# Fitting a nanobody to a surface of mixed charge and grease

A surface that interleaves charged and hydrophobic side chains poses an awkward problem. Pairing its charges means bringing polar groups close to greasy ones, while covering its greasy patches can strip water from the charges. The target here, a ribosomal subunit interface protein from Candidatus Curtissbacteria (possibly one domain of it), offered just such a site: strands bearing acidic and hydrophobic residues, beside helical surface rich in arginine and lysine.

Target sequence: MKVSITAIHLKEFPKAKEYAQSKIESLAKYHPHLEAVNVRLIGKKSHRGQEQDYYCELIIHIPKHRIEILDSERAINKAIDKAIERAKKTLVRYKEKGISKKHKAAIRAKTVRRI

Starting nanobody: QVQLQESGGGLVQAGGSLRLSCAASERRFMLRAVGWFRQGPGKEREFAAAIDFSEGRTYYADSVKGRFTISRDNDKNTVYLQMNSLKPDDTAVYYCAAARVYVEDDIGDPDLYQYWGQGTQVTVSS

Computed backbone of the complex, before any changes:
């Protein structure tokens, strides 16, 4: 499993990176073929506010699927926790789909060009 | 908490057009996808169209390809469904749905969507 953790506007990134790393490593037990997890940790002021919001983006690669998760909280570790819990649920769901060998009809993606 | 509000439904003659809108009430939560689902009389809810918020890719059910166009206005946090060449079979309640998880190849699965609007009625007369 390949792991990449990056940050945008996050002053305490070393601590947040360490926390995210340990949580991401725990995901491997929820899917036997977890290929990669790319993490972006984001600090951002809320719209109109003086409040600081934190975001955790996960891009998770398993065979045949690219999973994207984004969660936010008032603290970076809480945003990480929410994103990880959503990732666990999603990984378990797709492990079970692989076991059943039944697959819902897929709808193919179209590329949208914004020229 | 994300609340979704659909608008733009109504009665239209076959061959006509409507544009549905879906506005999200909270901007603090970044969504990964928005989809439109529809439920006709006596039928199961089915996927119509979706747009992802990462790359802006659009997805359509075969029954609406070439007639429906999904788009997004980032400034207003609003997603639109332009419906052209409407047919009586398009008569349904149309639901806007939003997801915190985007899964390529499975964006038409209603179980991926955590937030749902109340629906707007579209009626296409012959």
């Amino acid at each position: 499993m390949k792991v990449s953790i990056t940050a945008i506007h996050l002053k305490e990134f070393p601590k947040a990176k360490e926390y995210a790393q340990s949580k991401i490593e725990s995901l491997a037990k929820y899917h036997p073929h977890l290929e990669a997890v790319n993490v972006r940790l984001i600090g951002k002021k809320s719209h109109r506010g003086q409040e600081q919001d934190y975001y955790c983006e996960l891009i998770i690669h398993i065979p045949k699927h690219r999973i994207e998760i984004l969660d936010s909280e008032r603290a970076i570790n809480k945003a990480i926790d929410k994103a990880i819990e959503r990732a666990k649920k999603t990984l378990v769901r797709y492990k079970e789909k692989g076991i059943s060998k039944k697959h819902k009809a897929a709808i193919r993606a179209k590329t949208v060009r914004r020229i | 908490q994300v609340q979704l509000q659909e608008s733009g439904g109504g009665l239209v003659q076959a061959g006509g057009s409507l544009r549905l809108s879906c506005a999200a009430s909270e901007r603090r939560f970044m969504l990964r996808a928005v989809g439109w689902f529809r439920q006709g009389p006596g039928k199961e809810r089915e996927f119509a169209a979706a747009i992802d918020f990462s790359e802006g890719r659009t997805y359509y059910a075969d029954s609406v390809k070439g007639r429906f166009t999904i788009s997004r206005d980032n400034d207003k946090n609003t997603v639109y469904l332009q419906m052209n060449s409407l047919k009586p079979d398009d008569t349904a309640v149309y639901y806007c749905a939003a997801a915190r998880v985007y899964v390529e190849d499975d964006i038409g699965d209603p179980d991926l969507y955590q937030y749902w609007g109340q629906g707007t009625q579209v009626t296409v007369s012959s």

All structures were computed, and every verdict on binding came from a predicted score for the interface, with nothing measured. Residues are numbered sequentially along each chain, without an antibody numbering scheme. Each variant was built on the best design so far, called the template, and compared with it.

At the outset, the nanobody's CDR1 loop lay against target Asp53, Tyr55 and Leu70. Its CDR3 ran along the target strand containing Glu68, making backbone hydrogen bonds, and reached helix residues Arg86, Tyr94 and Lys97.

## CDR1, CDR2 and the target's strands

R32V, in CDR1, scored below the template. Binder Arg32 had formed salt bridges with target Glu57 and Glu68 while resting against Leu70. With valine, the nanobody could not be placed reliably. A short, branched side chain presumably gave up the charge pairs without reaching far enough to offer anything in return.

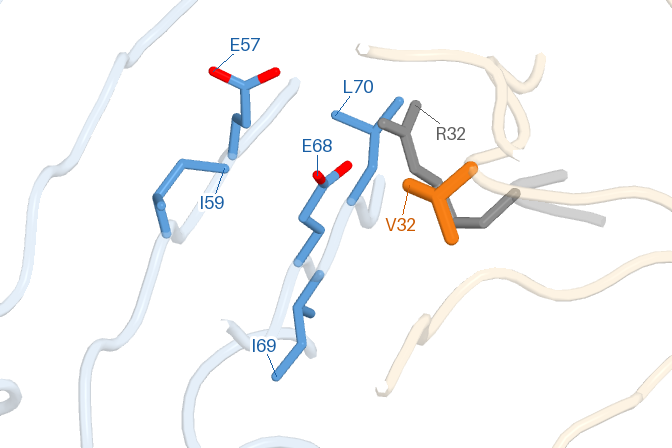
R32V beside target Glu57, Glu68 and Leu70, with the old side chain in gray, the new one in orange and target residues in blue. The close-ups each come from a single predicted structure, whose polar contacts are dashed; the text goes by what most predictions agree on, which may be fewer bonds.

R28T, also in CDR1, scored level with the template and was not kept. Binder Arg28 had leaned on target Asp53, but also sat near the like charge of target Arg74. Threonine made no consistent contact, and the nanobody shifted so that its Phe29 met target Tyr55. These small losses and gains may have cancelled.

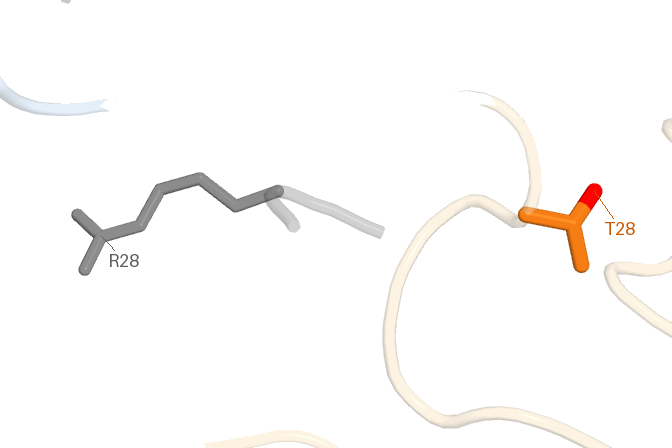
R28T, with the old binder laid onto the new pose and no target residue close enough to draw.

The CDR2 substitution R57I scored below the template. Binder Arg57 had only grazed target Thr111 and Val112, yet the isoleucine variant had no dependable binding position. Such faint contacts did not explain the loss.

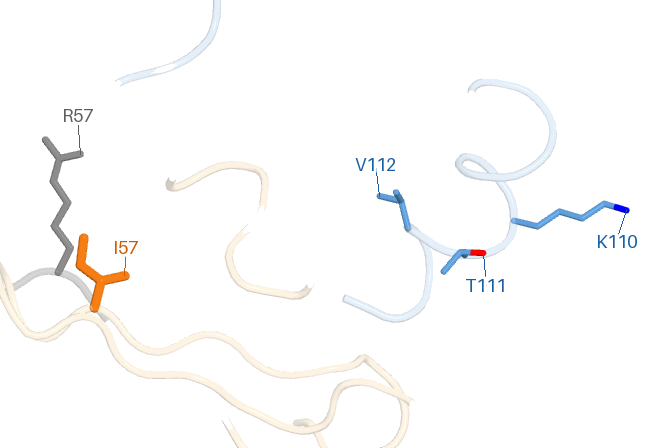
R57I near target Lys110, Thr111 and Val112.

M30S/V103I, changing CDR1 and CDR3 together, scored above the template and replaced it. Binder Ser30 touched target Tyr55 and Leu70, as methionine had. Binder Ile103 retained valine's contacts with target Ile67 and Tyr94, though not with His65.

The nanobody also moved. Its Arg27 gained a salt bridge to target Glu51, and its Arg28 reached target Ser72 and Glu73. Meanwhile, binder Arg32 lost its salt bridge to target Glu68, and binder Glu104 lost its backbone hydrogen bond to target Arg66. A smaller residue at position 30 may have let CDR1 settle closer, but neither substitution could be credited on its own.

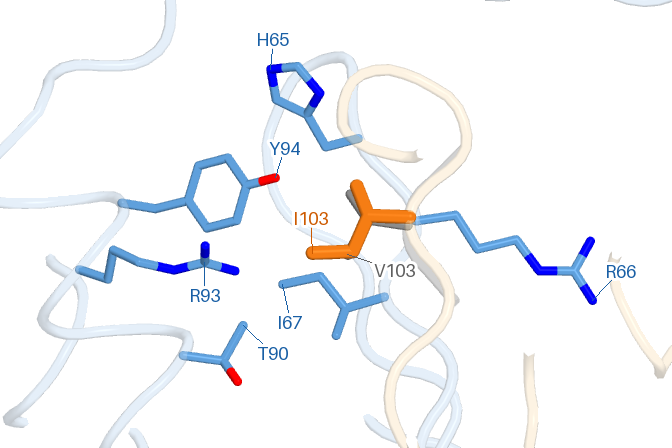
V103I among target His65, Ile67, Thr90 and Tyr94.

R28N scored far below this new template. Binder Arg28 now lay against target Asp53, Tyr55, Ser72 and Glu73, with a backbone hydrogen bond to Ser72, and asparagine left the complex without a credible arrangement. Position 28 had tolerated threonine earlier, so it seemed to have become more important once CDR1 moved.

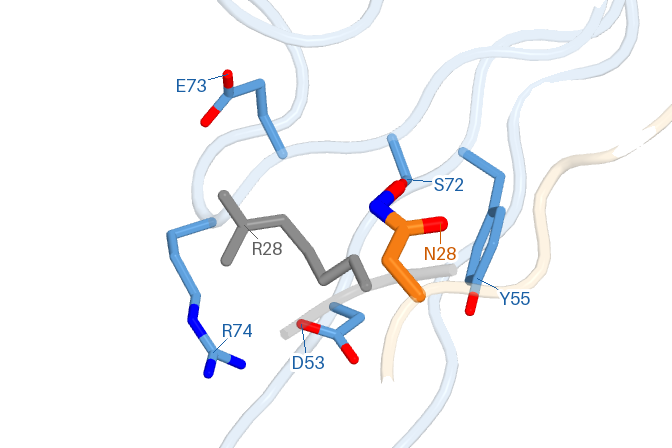
R28N beside target Asp53, Tyr55, Ser72, Glu73 and Arg74.

## The flanks of the interface

With D109E in CDR3, the score was essentially unchanged, and the template stayed. Binder Asp109 had only brushed target Arg93, and glutamate found no lasting partner as the pose shifted. Keeping the charge while adding a methylene apparently mattered little at so loosely engaged a position.

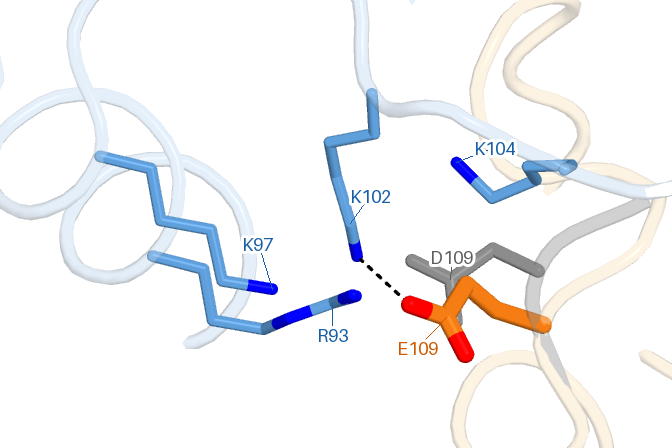
D109E near target Arg93, Lys97, Lys102 and Lys104.

R28A came in far below the template. Alanine removed the long side chain that had spanned target Asp53, Tyr55, Ser72 and Glu73, and the predicted docking became unreliable. It also removed a positive charge near target Arg74, but any relief from repulsion was evidently too small to compensate.

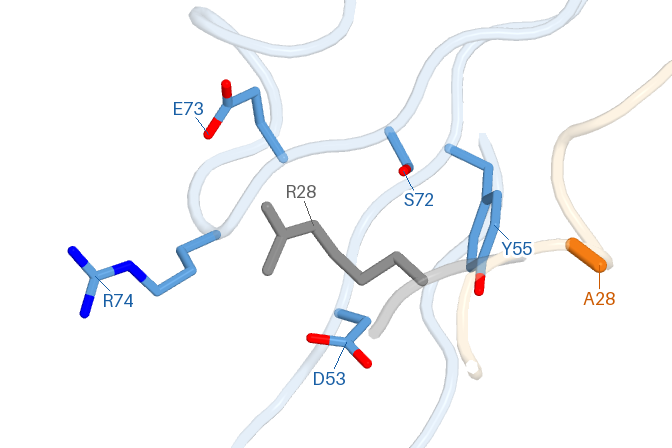
R28A laid onto the earlier design's pose, with target Asp53, Tyr55, Ser72, Glu73 and Arg74.

R57S likewise scored far below the template. Binder Arg57 had made only glancing contact with target Glu68, but with serine no convincing complex emerged. Both a hydrophobic and a small polar replacement had now done poorly. Arginine may have supported the shape of CDR2 or been attracted to the acidic strands from a distance, though the contacts established neither.

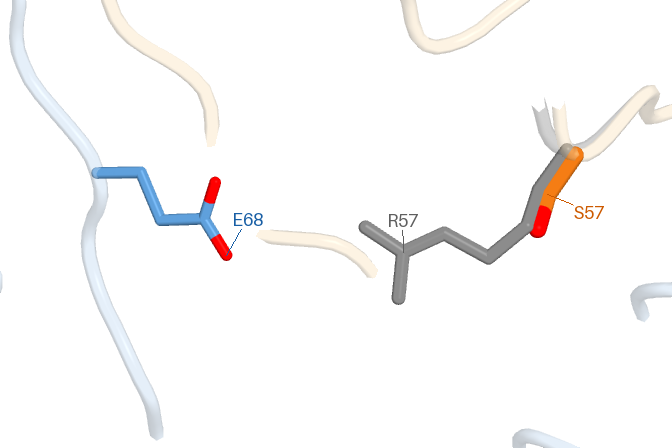
R57S laid onto the earlier design's pose, near target Glu68.

## The central strand and its surroundings

R32L scored far above the template and took its place. Binder Arg32 had been touching target Leu70 and forming a salt bridge with Glu57. Leucine gave up that bridge and nestled against target Glu68, Ile69 and Leu70, while in the adjusted pose binder Arg28 gained a salt bridge to target Asp53.

Exposed salt bridges compete with water, so trading one for a close nonpolar fit can pay. Hydrophobicity alone was probably not enough, given the result with valine. Leucine reaches one carbon farther and branches away from the backbone, which may have suited this stretch of strand, although the two were tested on different templates.

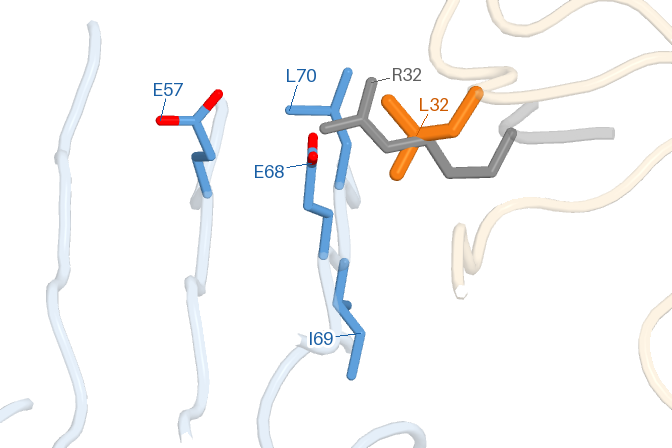
R32L against target Glu57, Glu68, Ile69 and Leu70.

L112F, in CDR3, fell far below the template. Binder Leu112 had scarcely reached target Arg93, whereas phenylalanine pressed against it and the pose changed. Aromatic rings can pair well with arginine, but here the added bulk may have disturbed the loop's seating. More contact did not mean a better prediction.

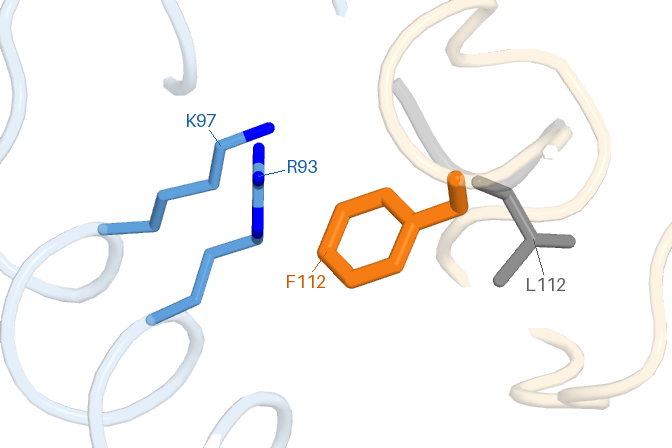
L112F near target Arg93 and Lys97.

F29W scored below the template as well. Both the old and new rings at this CDR1 position only skimmed target Tyr55, although the nanobody shifted. The contacts offered no clear reason, and the larger ring may simply have fitted less well within its own loop.

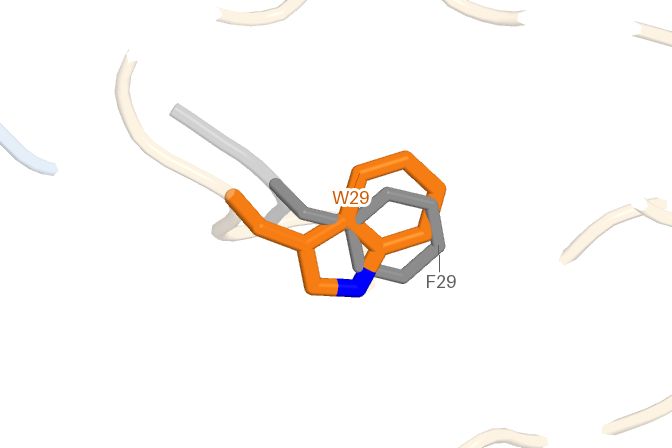
F29W, with no target residue close enough to draw.

Y102L, in CDR3, scored above the template and was carried forward. Like tyrosine, binder Leu102 lay against target Glu68 and made a backbone-to-backbone hydrogen bond with it. The pose adjusted, and binder Ser30 gained a hydrogen bond to target Ser72. A compact aliphatic side chain may have covered the carbon stem of that glutamate while letting the loops seat better than a ring did.

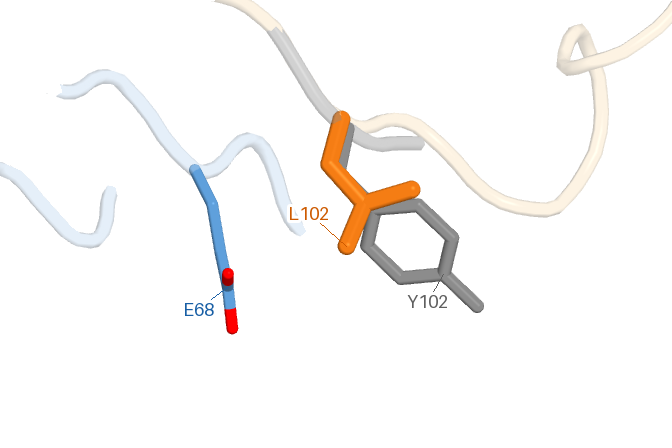
Y102L beside target Glu68.

I103V, restoring the original CDR3 residue, scored above the template and became the next one. Valine kept the contacts with target Ile67 and Tyr94, and a shift brought binder Asp111 into a salt bridge with target Arg93. The space between strand and helix apparently suited the smaller side chain in this setting. That hinted that M30S had driven the earlier joint gain, though the template had changed in between.

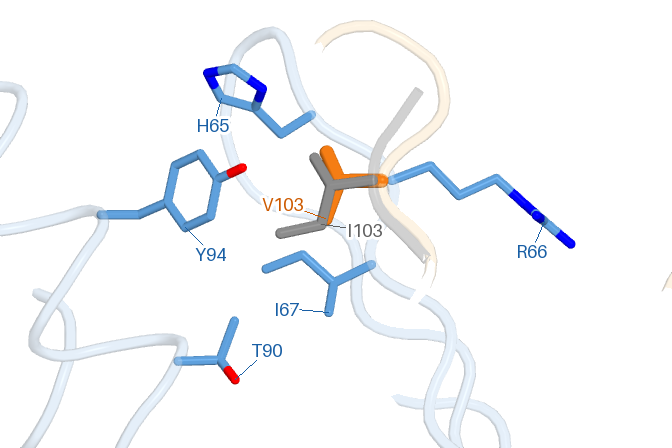
I103V among target His65, Ile67, Thr90 and Tyr94.

## The CDR loops across strand and helix

R28V scored below the template. Binder Arg28 had been touching target Asp53, Ser72 and Glu73, while valine held no stable contact and the nanobody moved. As with asparagine and alanine, a shorter, uncharged residue seemed unable to stand in for arginine once CDR1 had engaged this acidic patch.

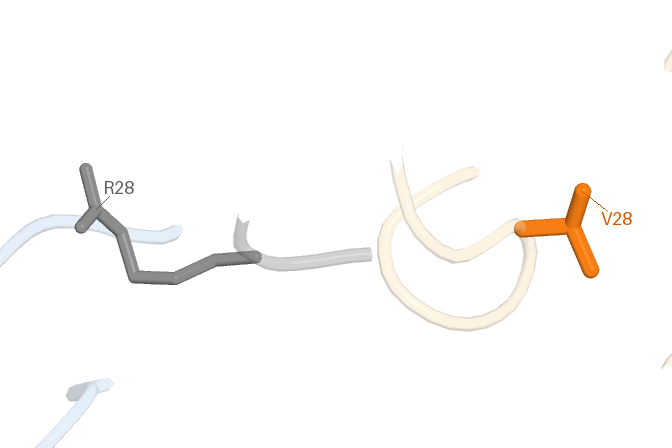
R28V, with the old binder laid onto the new pose and no target residue near enough to show.

L102H also landed below the template. In a shifted pose, histidine preserved the backbone hydrogen bond with target Glu68 but lost leucine's packing against that residue. This fitted the idea that the position preferred an aliphatic side chain to a polar ring.

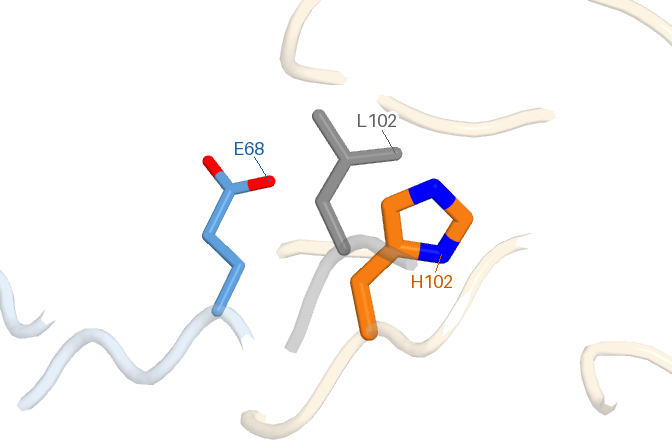
L102H beside target Glu68.

The CDR1 pair R27E/L32H scored far below the template, and the nanobody's position became uncertain. Binder Arg27 had been close to target Arg74, so reversing its charge might have looked attractive. However, histidine replaced the binder leucine that covered target Glu68, Ile69 and Leu70. Losing that nonpolar fit was a plausible cause, but the effects of the two substitutions could not be separated.

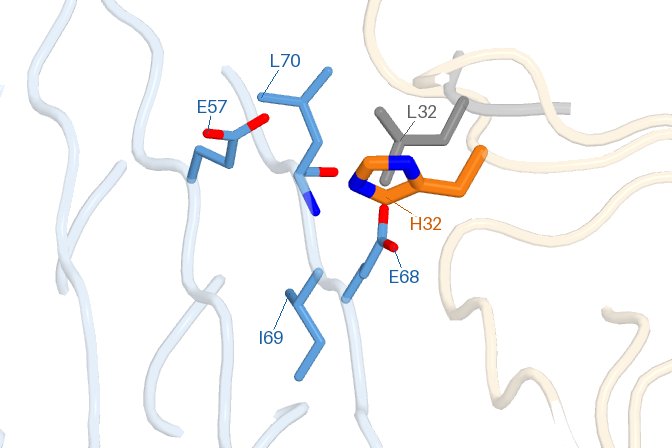
L32H beside target Glu57, Glu68, Ile69 and Leu70.

D106T/D111Y, both in CDR3, scored far below the template. Binder Asp106 had made a hydrogen bond to target Tyr94 and a salt bridge to Lys97, whereas threonine touched target Ile99 instead. Binder Tyr111 stayed against target Arg93 but could not reproduce aspartate's salt bridge. The shifted pose restored the backbone bond between binder Glu104 and target Arg66, which apparently did not make up for removing both acids from the basic helix. The share owed to each was unknown.

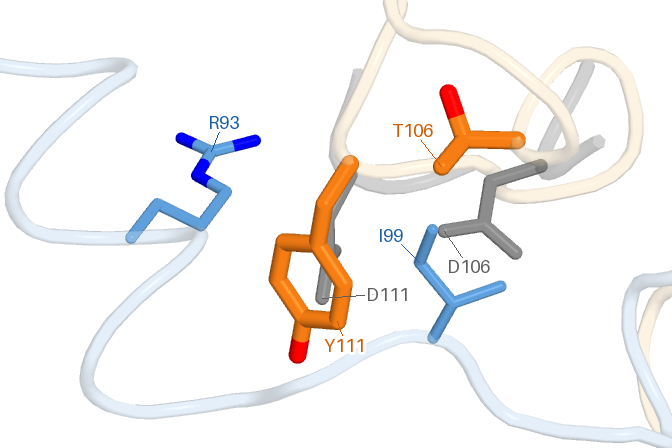
D106T/D111Y, with the old binder laid onto the new pose, near target Arg93 and Ile99.

S54Y/L102E ended far below the template. In CDR2, binder Ser54 had hydrogen-bonded to target Glu68. Tyrosine bonded to target Glu57 instead and lay against Glu57, Ile59 and Glu68. Binder Glu102 kept the backbone bond and packing with target Glu68, but placed one negative charge beside another.

As the nanobody moved, its Arg28 lost contact with target Asp53 and Glu73, and its Ser30 left target Tyr55. Repulsion, the bulk of tyrosine, or both could have pulled CDR1 away.

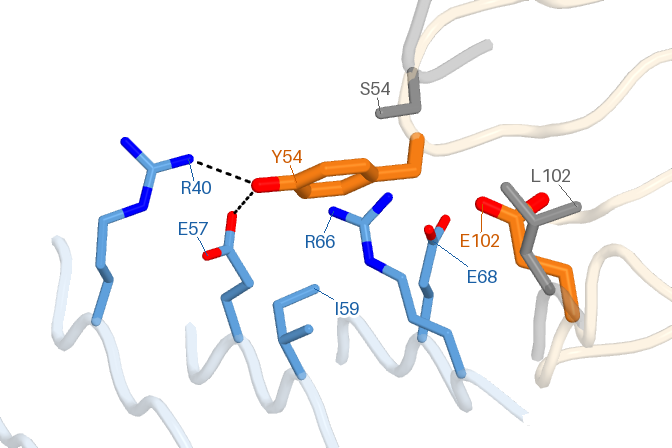
S54Y/L102E among target Arg40, Glu57, Ile59, Arg66 and Glu68.

## What this target wants

The best design was the template left by I103V, which differed from the start by M30S/R32L/Y102L. It scored far above the starting nanobody, and its interface was predicted with confidence.

Final nanobody: QVQLQESGGGLVQAGGSLRLSCAASERRFSLLAVGWFRQGPGKEREFAAAIDFSEGRTYYADSVKGRFTISRDNDKNTVYLQMNSLKPDDTAVYYCAAARVLVEDDIGDPDLYQYWGQGTQVTVSS

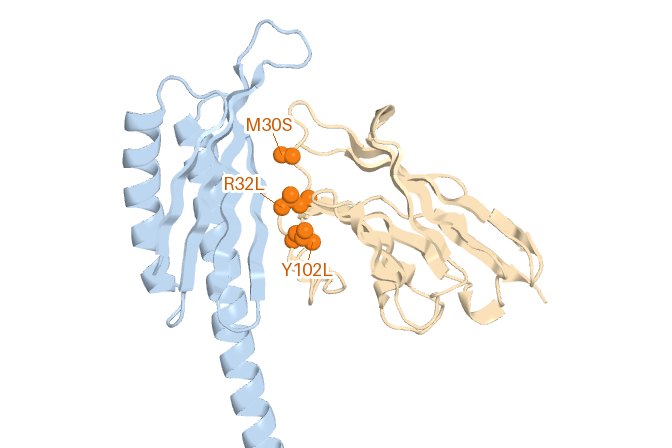
The whole final complex, with the target in pale blue, the binder in pale orange and the side chains that differ from the start as orange spheres.

The predictions favored a core of modestly sized aliphatic residues along the target strand from Ile67 to Leu70. Leucine suited binder positions 32 and 102, even beside acidic target Glu68, and valine suited position 103, against target Ile67 and Tyr94. Backbone hydrogen bonds from binder Arg100 and Leu102 aligned CDR3 with the strand, while binder Val101 touched target Ile69 and Arg86.

Around that core, the favored design used small polar residues and long or complementary charged ones. Binder Ser30 and Ser54 hydrogen-bonded to target Ser72 and Glu68, respectively, and binder Arg28 reached target Asp53 and Glu73. Binder Asp106 paired with target Tyr94 and Lys97, and binder Asp109 and Asp111 with target Arg93. Arginine was also preferred at binder position 57, despite its sparse contacts.

The predictions argued against shortening binder Arg28 once it was engaged, replacing Arg57, using valine at position 32 or histidine at 102, and adding aromatic bulk at 29 or 112. With less certainty, because the evidence came from paired substitutions, they also disfavored histidine at binder position 32, an acid beside target Glu68, and removing the aspartates that faced the basic helix.